Interviewer: The target is the addiction module toxin RelE: MRVEYDPDFLKQLKKLDVRIRNRFKKVIIIFSKDPNNSVLNNHKLKDEWVGYRSIDVTNDYRAIYEEVKVGNETFAYFSAFGTHEELYSSIN

The starting design is a 92-residue minibinder: QEIRFYLKLFEEGKYTEEEVEKLISLFLKYNKEQGVRLLRFRVLESDKELIDFFSKNFEFVKEEDGYEVYSNKDLEVYIGENKIVLRIKEEQ

Co-folded model of the target and the binder:
Amino acid sequence: MRVEYDPDFLKQLKKLDVRIRNRFKKVIIIFSKDPNNSVLNNHKLKDEWVGYRSIDVTNDYRAIYEEVKVGNETFAYFSAFGTHEELYSSIN
Amino acid sequence: QEIRFYLKLFEEGKYTEEEVEKLISLFLKYNKEQGVRLLRFRVLESDKELIDFFSKNFEFVKEEDGYEVYSNKDLEVYIGENKIVLRIKEEQ
Repeated sequence: MRVEYDPDFLKQLKKLDVRIRNRFKKVIIIFSKDPNNSVLNNHKLKDEWVGYRSIDVTNDYRAIYEEVKVGNETFAYFSAFGTHEELYSSIN
Repeated sequence: QEIRFYLKLFEEGKYTEEEVEKLISLFLKYNKEQGVRLLRFRVLESDKELIDFFSKNFEFVKEEDGYEVYSNKDLEVYIGENKIVLRIKEEQ
């Protein structure tokens, strides 16, 4: 799976501890090889996040993405990074 | 989001089209250095002006898979029904 990043996603990552950023780097390698790998807990989101998917990065941190098709290419566009509480409390 | 802000300032008469293009180019160069290669916008009701700006100031390239594609030297713009994708070109 090809991956691309929103500027806001990268900004969110840069604010975090290097250990979390390094964990994301490892997770994205797994994702790129097989986005359905069970360790990712990859699943569709509901409600305000309809059309988005979530993968687990740590016990608390999630990376939120959407599949985007441009021409003959499909890629994962990562738009939000945060804890479960941060991501879902801003919805509600 | 910053691109929408620049276009709002243009609509308010604070900047010329040329100044807005320059601001967009600077924003894109900064984000390219951060590893951004694509920007995806979900189309809002207020995005008519954004679409008009690109179709007026960029060269039409092709129509592909429900997208109208425009470009300048820095950027390809894919304008679709529900989303706009900006693809940042590599400098030559």

Where do they meet?

Designer: On the target's strand residues Glu4, Tyr5, Glu66, Val68, Lys69, Val70, Phe75 and Tyr77, a helix carrying Pro7, and nearby loops. Every structure and outcome here is computed, not measured. Each variant is compared with the reference, the best design so far.

Interviewer: What does p.Tyr67Phe/p.Val85Met do to the starting binder?

Designer: It is predicted to diminish binding. Binder Tyr67 loses the hydroxyl that hydrogen-bonds to the backbone of target Lys69, and a longer side chain replaces Val85, which rests on target Val70. No reliable pose emerges, so neither replacement can be singled out.

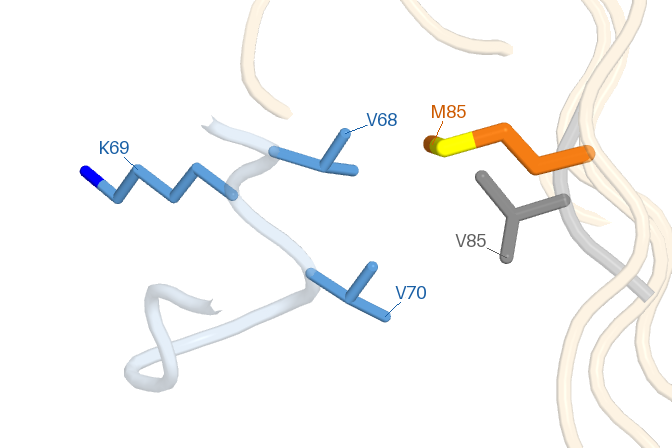
Binder p.Val85Met near target Val68, Lys69 and Val70, with the old side chain gray, the new orange and target residues blue. Throughout, dashed lines are the polar contacts of just the one model drawn; the discussion ignores those that don't recur across predictions.

Interviewer: And p.Arg40Lys/p.Asp65Ser?

Designer: Predicted affinity holds steady. On the binder's first strand, Lys40 keeps arginine's salt bridge to target Glu66 and backbone hydrogen bond to Tyr77. Its bond to target Tyr52 goes, as do binder Arg42's contacts, suggesting these are dispensable. Loop position 65 only grazes the target either way.

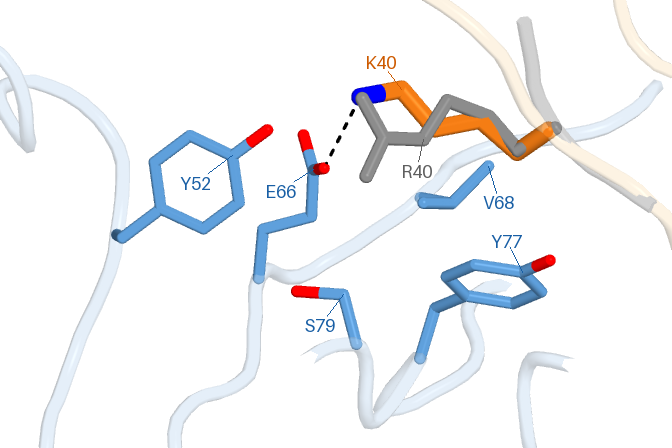
Binder p.Arg40Lys beside target Tyr52, Glu66 and Tyr77.

Interviewer: What about p.Leu38Asn/p.Arg40Lys?

Designer: Binding is predicted to stay much the same. Binder Asn38 lies against target Glu4 and Phe75, as leucine does, and adds a hydrogen bond to Glu4, while Lys40 also reaches target Val68. The new bond may only repay the cost of shedding water.

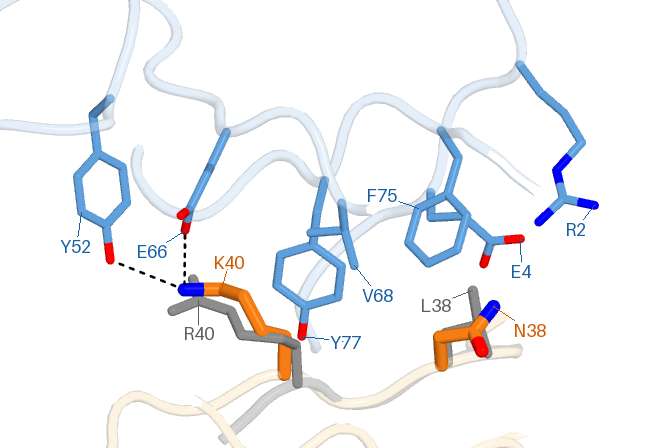
Binder p.Leu38Asn/p.Arg40Lys with target Glu4, Glu66, Phe75 and Tyr77.

Interviewer: How does p.Arg40Phe/p.Arg42Asn fare?

Designer: Predicted affinity falls. Both binder arginines pair with target Glu66 and hydrogen-bond to Tyr52, and neither newcomer carries a charge. Lost charge or the ring's bulk could be responsible, but the pose is too uncertain to tell.

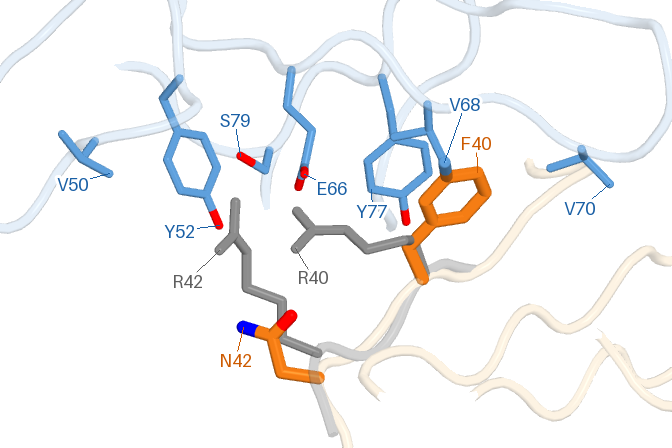
Binder p.Arg40Phe/p.Arg42Asn near target Tyr52, Glu66 and Tyr77.

Interviewer: And p.Arg40Val alone?

Designer: It is predicted to boost binding, and becomes the reference. Binder Val40 gives up arginine's polar side-chain contacts, keeps the backbone bond to target Tyr77, and nestles against Val68, Phe75 and Tyr77. Binder Lys83 now pairs with target Glu66. A compact, strand-favoring side chain seems to suit this nonpolar patch.

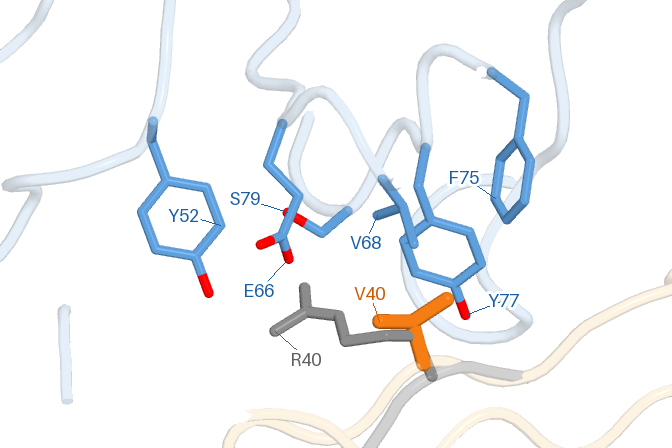
Binder p.Arg40Val with target Val68, Phe75 and Tyr77.

Interviewer: What comes of p.Glu64Arg?

Designer: No real change in affinity is predicted. On the binder's second strand, glutamate brushes target Gly71 and arginine brushes Asn72. So peripheral a position apparently tolerates a charge reversal.

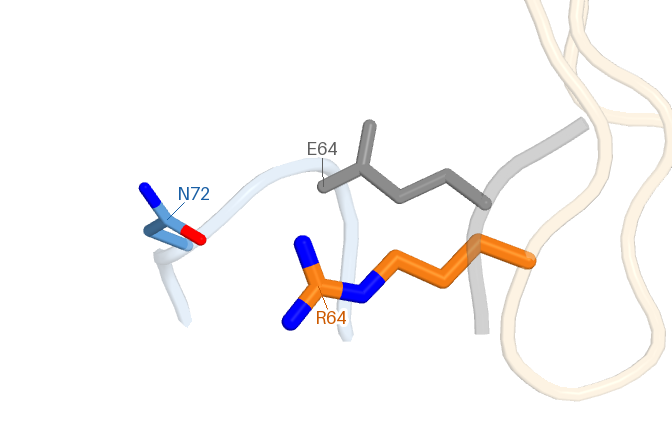
Binder p.Glu64Arg near target Asn72, with the old binder laid onto the new pose.

Interviewer: And p.Leu39Lys?

Designer: That is expected to hurt. Binder Leu39 sits against target Pro7, whereas lysine makes a backbone hydrogen bond to target Glu4 in a different pose. Nonpolar contact with the proline ring probably helps position the binder.

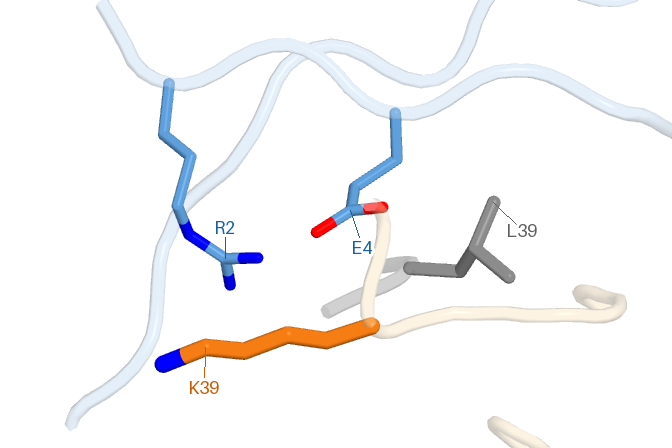
Binder p.Leu39Lys near target Arg2 and Glu4, with the old binder laid onto the new pose.

Interviewer: What does p.Asn31Trp/p.Val85Leu give?

Designer: Predicted affinity is about level. Asn31, in the binder's second helix, touches target Pro7, and tryptophan extends that to Leu10 and Lys11. Binder position 85 trades target Val70 for Val68. Covering more surface brings no evident net gain.

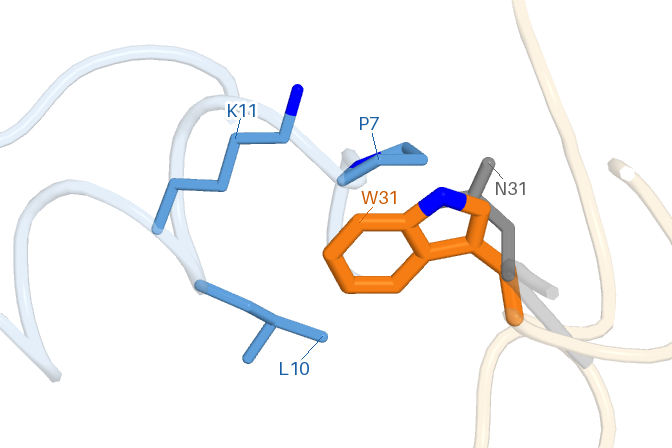
Binder p.Asn31Trp with target Pro7, Leu10 and Lys11.

Interviewer: And p.Leu38Met?

Designer: Predicted affinity rises sharply, making this the reference. Binder Met38 keeps leucine's contacts with target Glu4 and Phe75 and adds Tyr77. Elsewhere, binder Arg4 pairs with target Asp8, and binder Tyr30 meets target Pro7. Leucine also reaches Tyr77 in some earlier variants without benefit, so I infer that flexible, unbranched methionine fits the aromatic rings better.

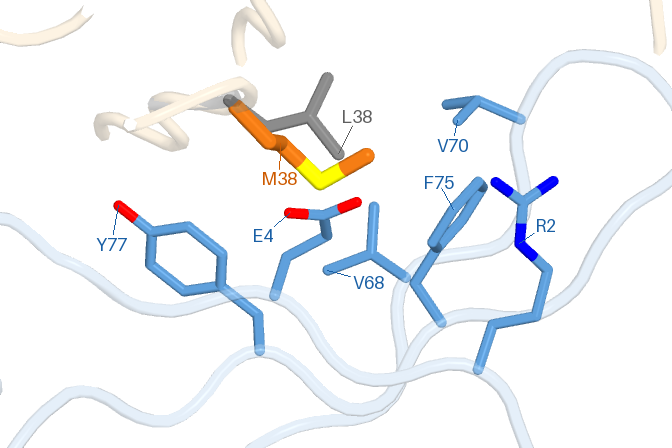
Binder p.Leu38Met with target Glu4, Phe75 and Tyr77.

Interviewer: What about p.Arg37Lys?

Designer: Predicted affinity is far lower. Arg37, in a binder loop, forms a salt bridge with target Glu4, despite lying near target Arg2. Lysine still touches Glu4 but loses the bridge, and the new Asp8 and Tyr30 interactions go too. Arginine's broad guanidinium group may offer a geometry that lysine cannot.

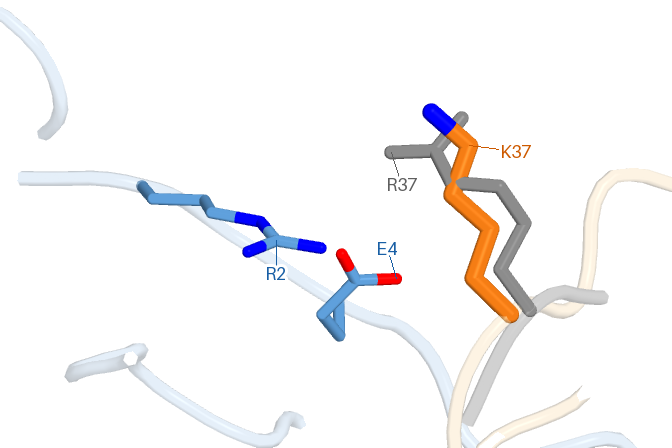
Binder p.Arg37Lys beside target Arg2 and Glu4.

Interviewer: And p.Arg37Lys/p.Val85Leu?

Designer: The pair is expected to hurt greatly. The bridge to target Glu4 is again missing, and the pose shifts. Binder Leu85 touches target Val68 and Val70 just as valine does, and fails to compensate for Lys37.

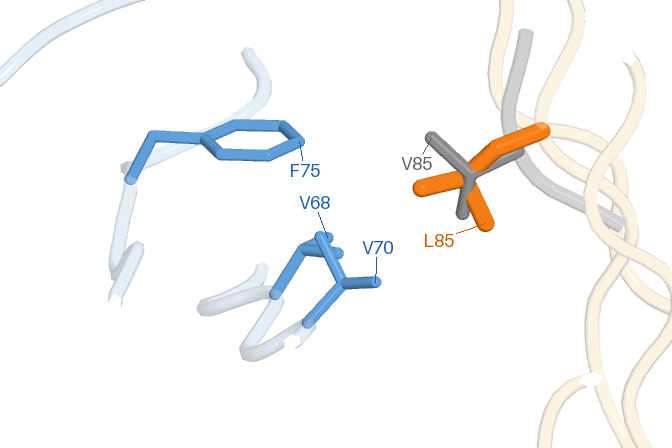
Binder p.Val85Leu with target Val68, Val70 and Phe75.

Interviewer: How does p.Ile3Trp do?

Designer: Predicted affinity falls. Ile3, in the binder's first helix, rests on target Pro7. Tryptophan keeps that contact and adds packing and a hydrogen bond with target Asp8, so the contacts don't explain the loss.

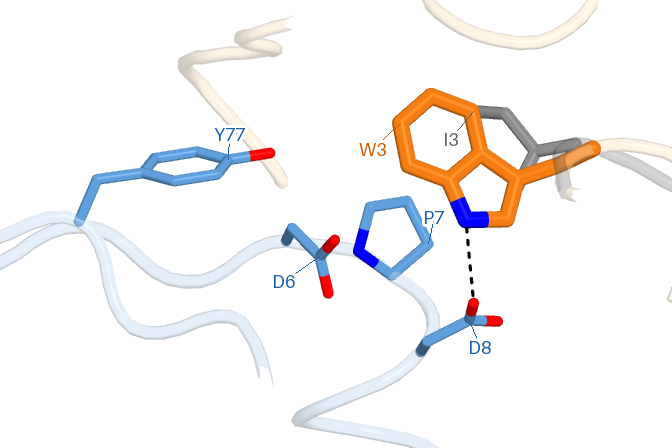
Binder p.Ile3Trp beside target Pro7 and Asp8.

Interviewer: And p.Ile3Thr?

Designer: It is predicted to diminish binding. The smaller, polar threonine leaves target Pro7 and only skims Asp8. Taken with tryptophan, this suggests a preference for a medium-sized nonpolar side chain.

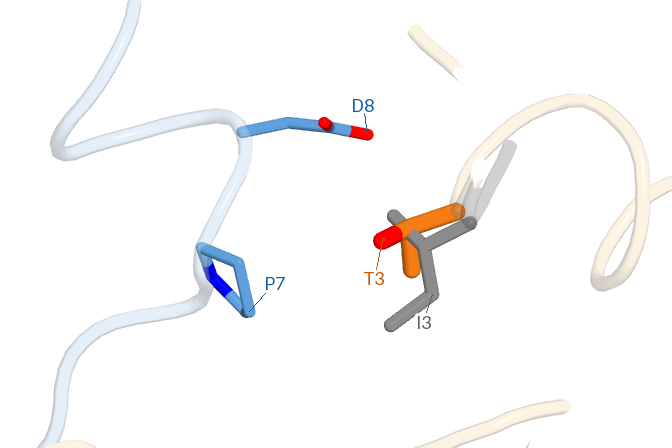
Binder p.Ile3Thr near target Pro7 and Asp8.

Interviewer: What happens with p.Lys83Tyr?

Designer: Predicted affinity drops steeply. Lys83, on the binder's fifth strand, forms a salt bridge with target Glu66. Tyrosine instead lies on target Val68 and hydrogen-bonds to the Lys69 backbone, while binder Val85 loses Val68. Both the missing charge and competition for that surface may matter.

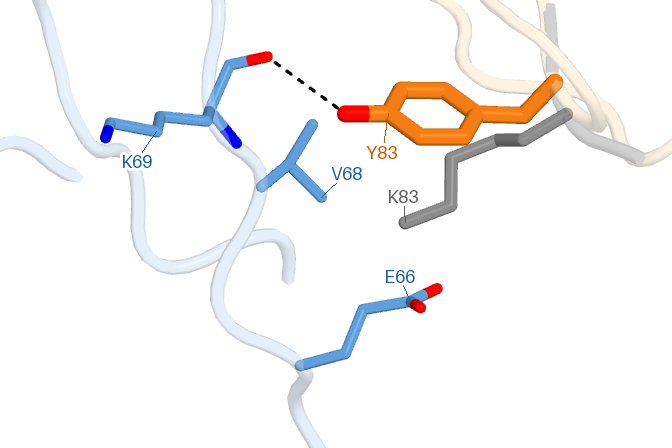
Binder p.Lys83Tyr with target Glu66, Val68 and Lys69.

Interviewer: And p.Met38Ile/p.Glu64Lys?

Designer: They are predicted to diminish binding markedly. Binder Ile38 keeps target Glu4 and Phe75 but misses Tyr77, and Lys64 loses glutamate's faint touch on the target's loop. Since position 64 tolerates arginine, I suspect the shorter, branched isoleucine, though this variant doesn't isolate it.

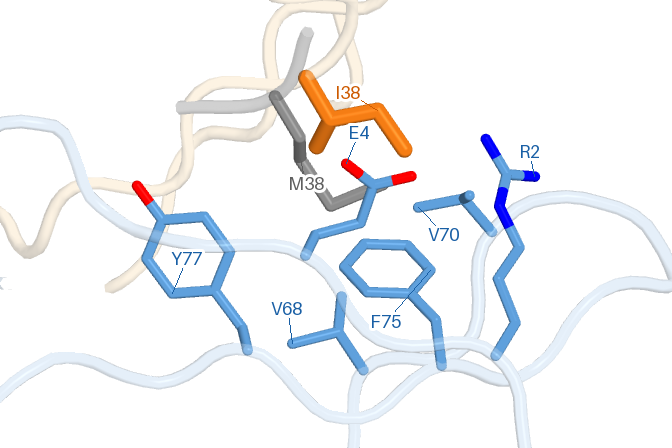
Binder p.Met38Ile with target Glu4, Phe75 and Tyr77.

Interviewer: What of p.Leu39Asp?

Designer: Predicted affinity is much lower. The binder adopts another pose, with Asp39 off target Pro7, paired with Arg2 and unfavorably close to Glu4. Either charge at this position now appears to unseat the binder.

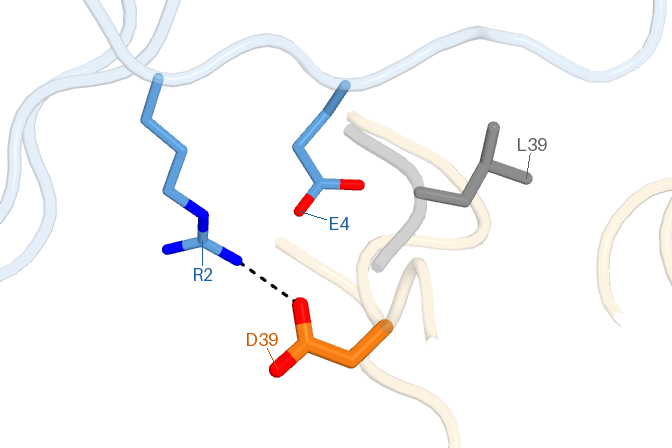
Binder p.Leu39Asp near target Arg2 and Glu4, with the old binder laid onto the new pose.

Interviewer: And p.Leu7Arg/p.Arg87Leu?

Designer: The pair is expected to help, and becomes the reference. In the binder's first helix, Leu7 has no lasting target contact, while Arg7 forms a salt bridge with target Asp6. Binder Leu87 gives up arginine's contacts with target Glu73 and Phe75, but also its likely repulsion from Arg2. This variant alone can't divide the credit.

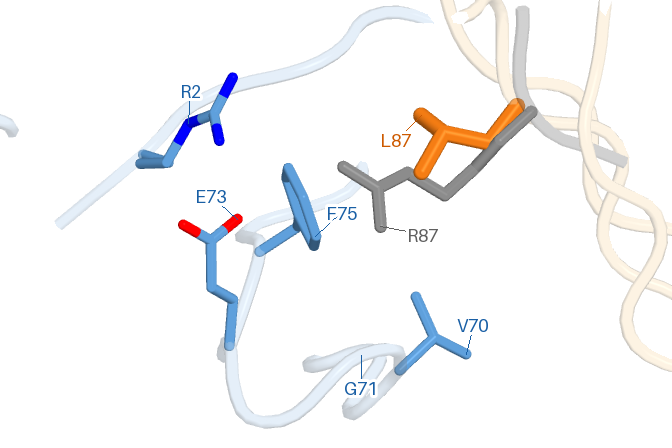
Binder p.Arg87Leu near target Arg2, Glu73 and Phe75.

Interviewer: What does p.Leu26Gly do?

Designer: Predicted affinity falls a long way. Neither side chain makes lasting target contact, yet binder Val36 loses target Pro7 and binder Val40 loses target Val68. Glycine probably loosens the binder's second helix and the support it gives the interface.

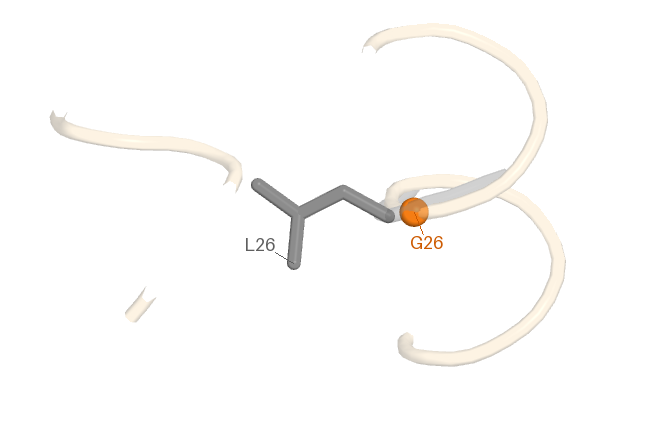
Binder p.Leu26Gly, with no target residue close enough to draw.

Interviewer: And p.Arg7Leu?

Designer: It is predicted to diminish binding greatly. The salt bridge to target Asp6 disappears, and binder Met38 and Val85 both lose target Val68. Because Leu87 stays, this isolates Arg7 as important to the earlier pair's gain.

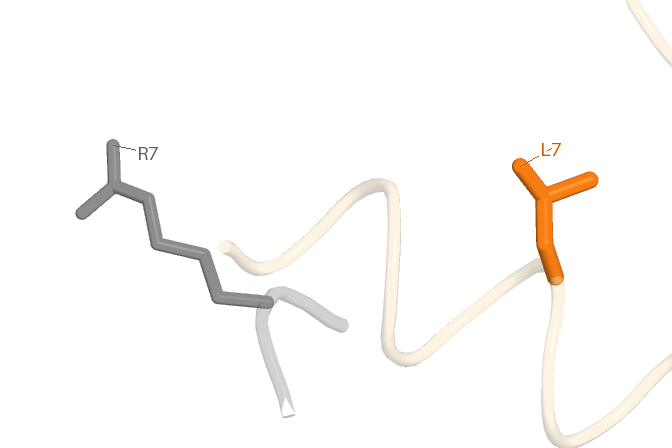
Binder p.Arg7Leu, with the old binder laid onto the new pose and no target residue close enough to draw.

Interviewer: Which design is best overall?

Designer: The one carrying p.Leu7Arg/p.Leu38Met/p.Arg40Val/p.Arg87Leu, with a confidently modelled interface and predicted affinity far above the start: QEIRFYRKLFEEGKYTEEEVEKLISLFLKYNKEQGVRMLVFRVLESDKELIDFFSKNFEFVKEEDGYEVYSNKDLEVYIGENKIVLLIKEEQ

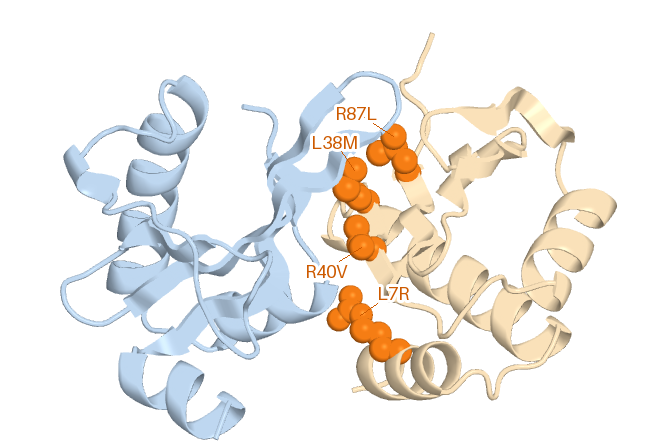
The final complex, with the target pale blue, the binder pale orange and side chains that differ from the start as orange spheres.

Interviewer: So what does this target want from a binder?

Designer: The predictions favor a nonpolar center. Flexible Met38 and compact Val40 on the binder cover target Val68, Phe75 and Tyr77, with a backbone hydrogen bond to Tyr77. Binder Tyr67, Tyr78 and Val85 cover target Val70, while binder Tyr30, Val36 and Leu39 surround target Pro7.

Around that, they favor positive charges facing the target's acids: binder Arg7 for Asp6, and Arg42 and Lys83 toward Glu66. Binder position 37 prefers arginine to lysine, although its bridge to target Glu4 is absent from the final model.

They argue against charge at binder position 39, tryptophan or threonine at 3, tyrosine at 83 and glycine at helical position 26. Extra contacts alone are no promise of higher predicted affinity.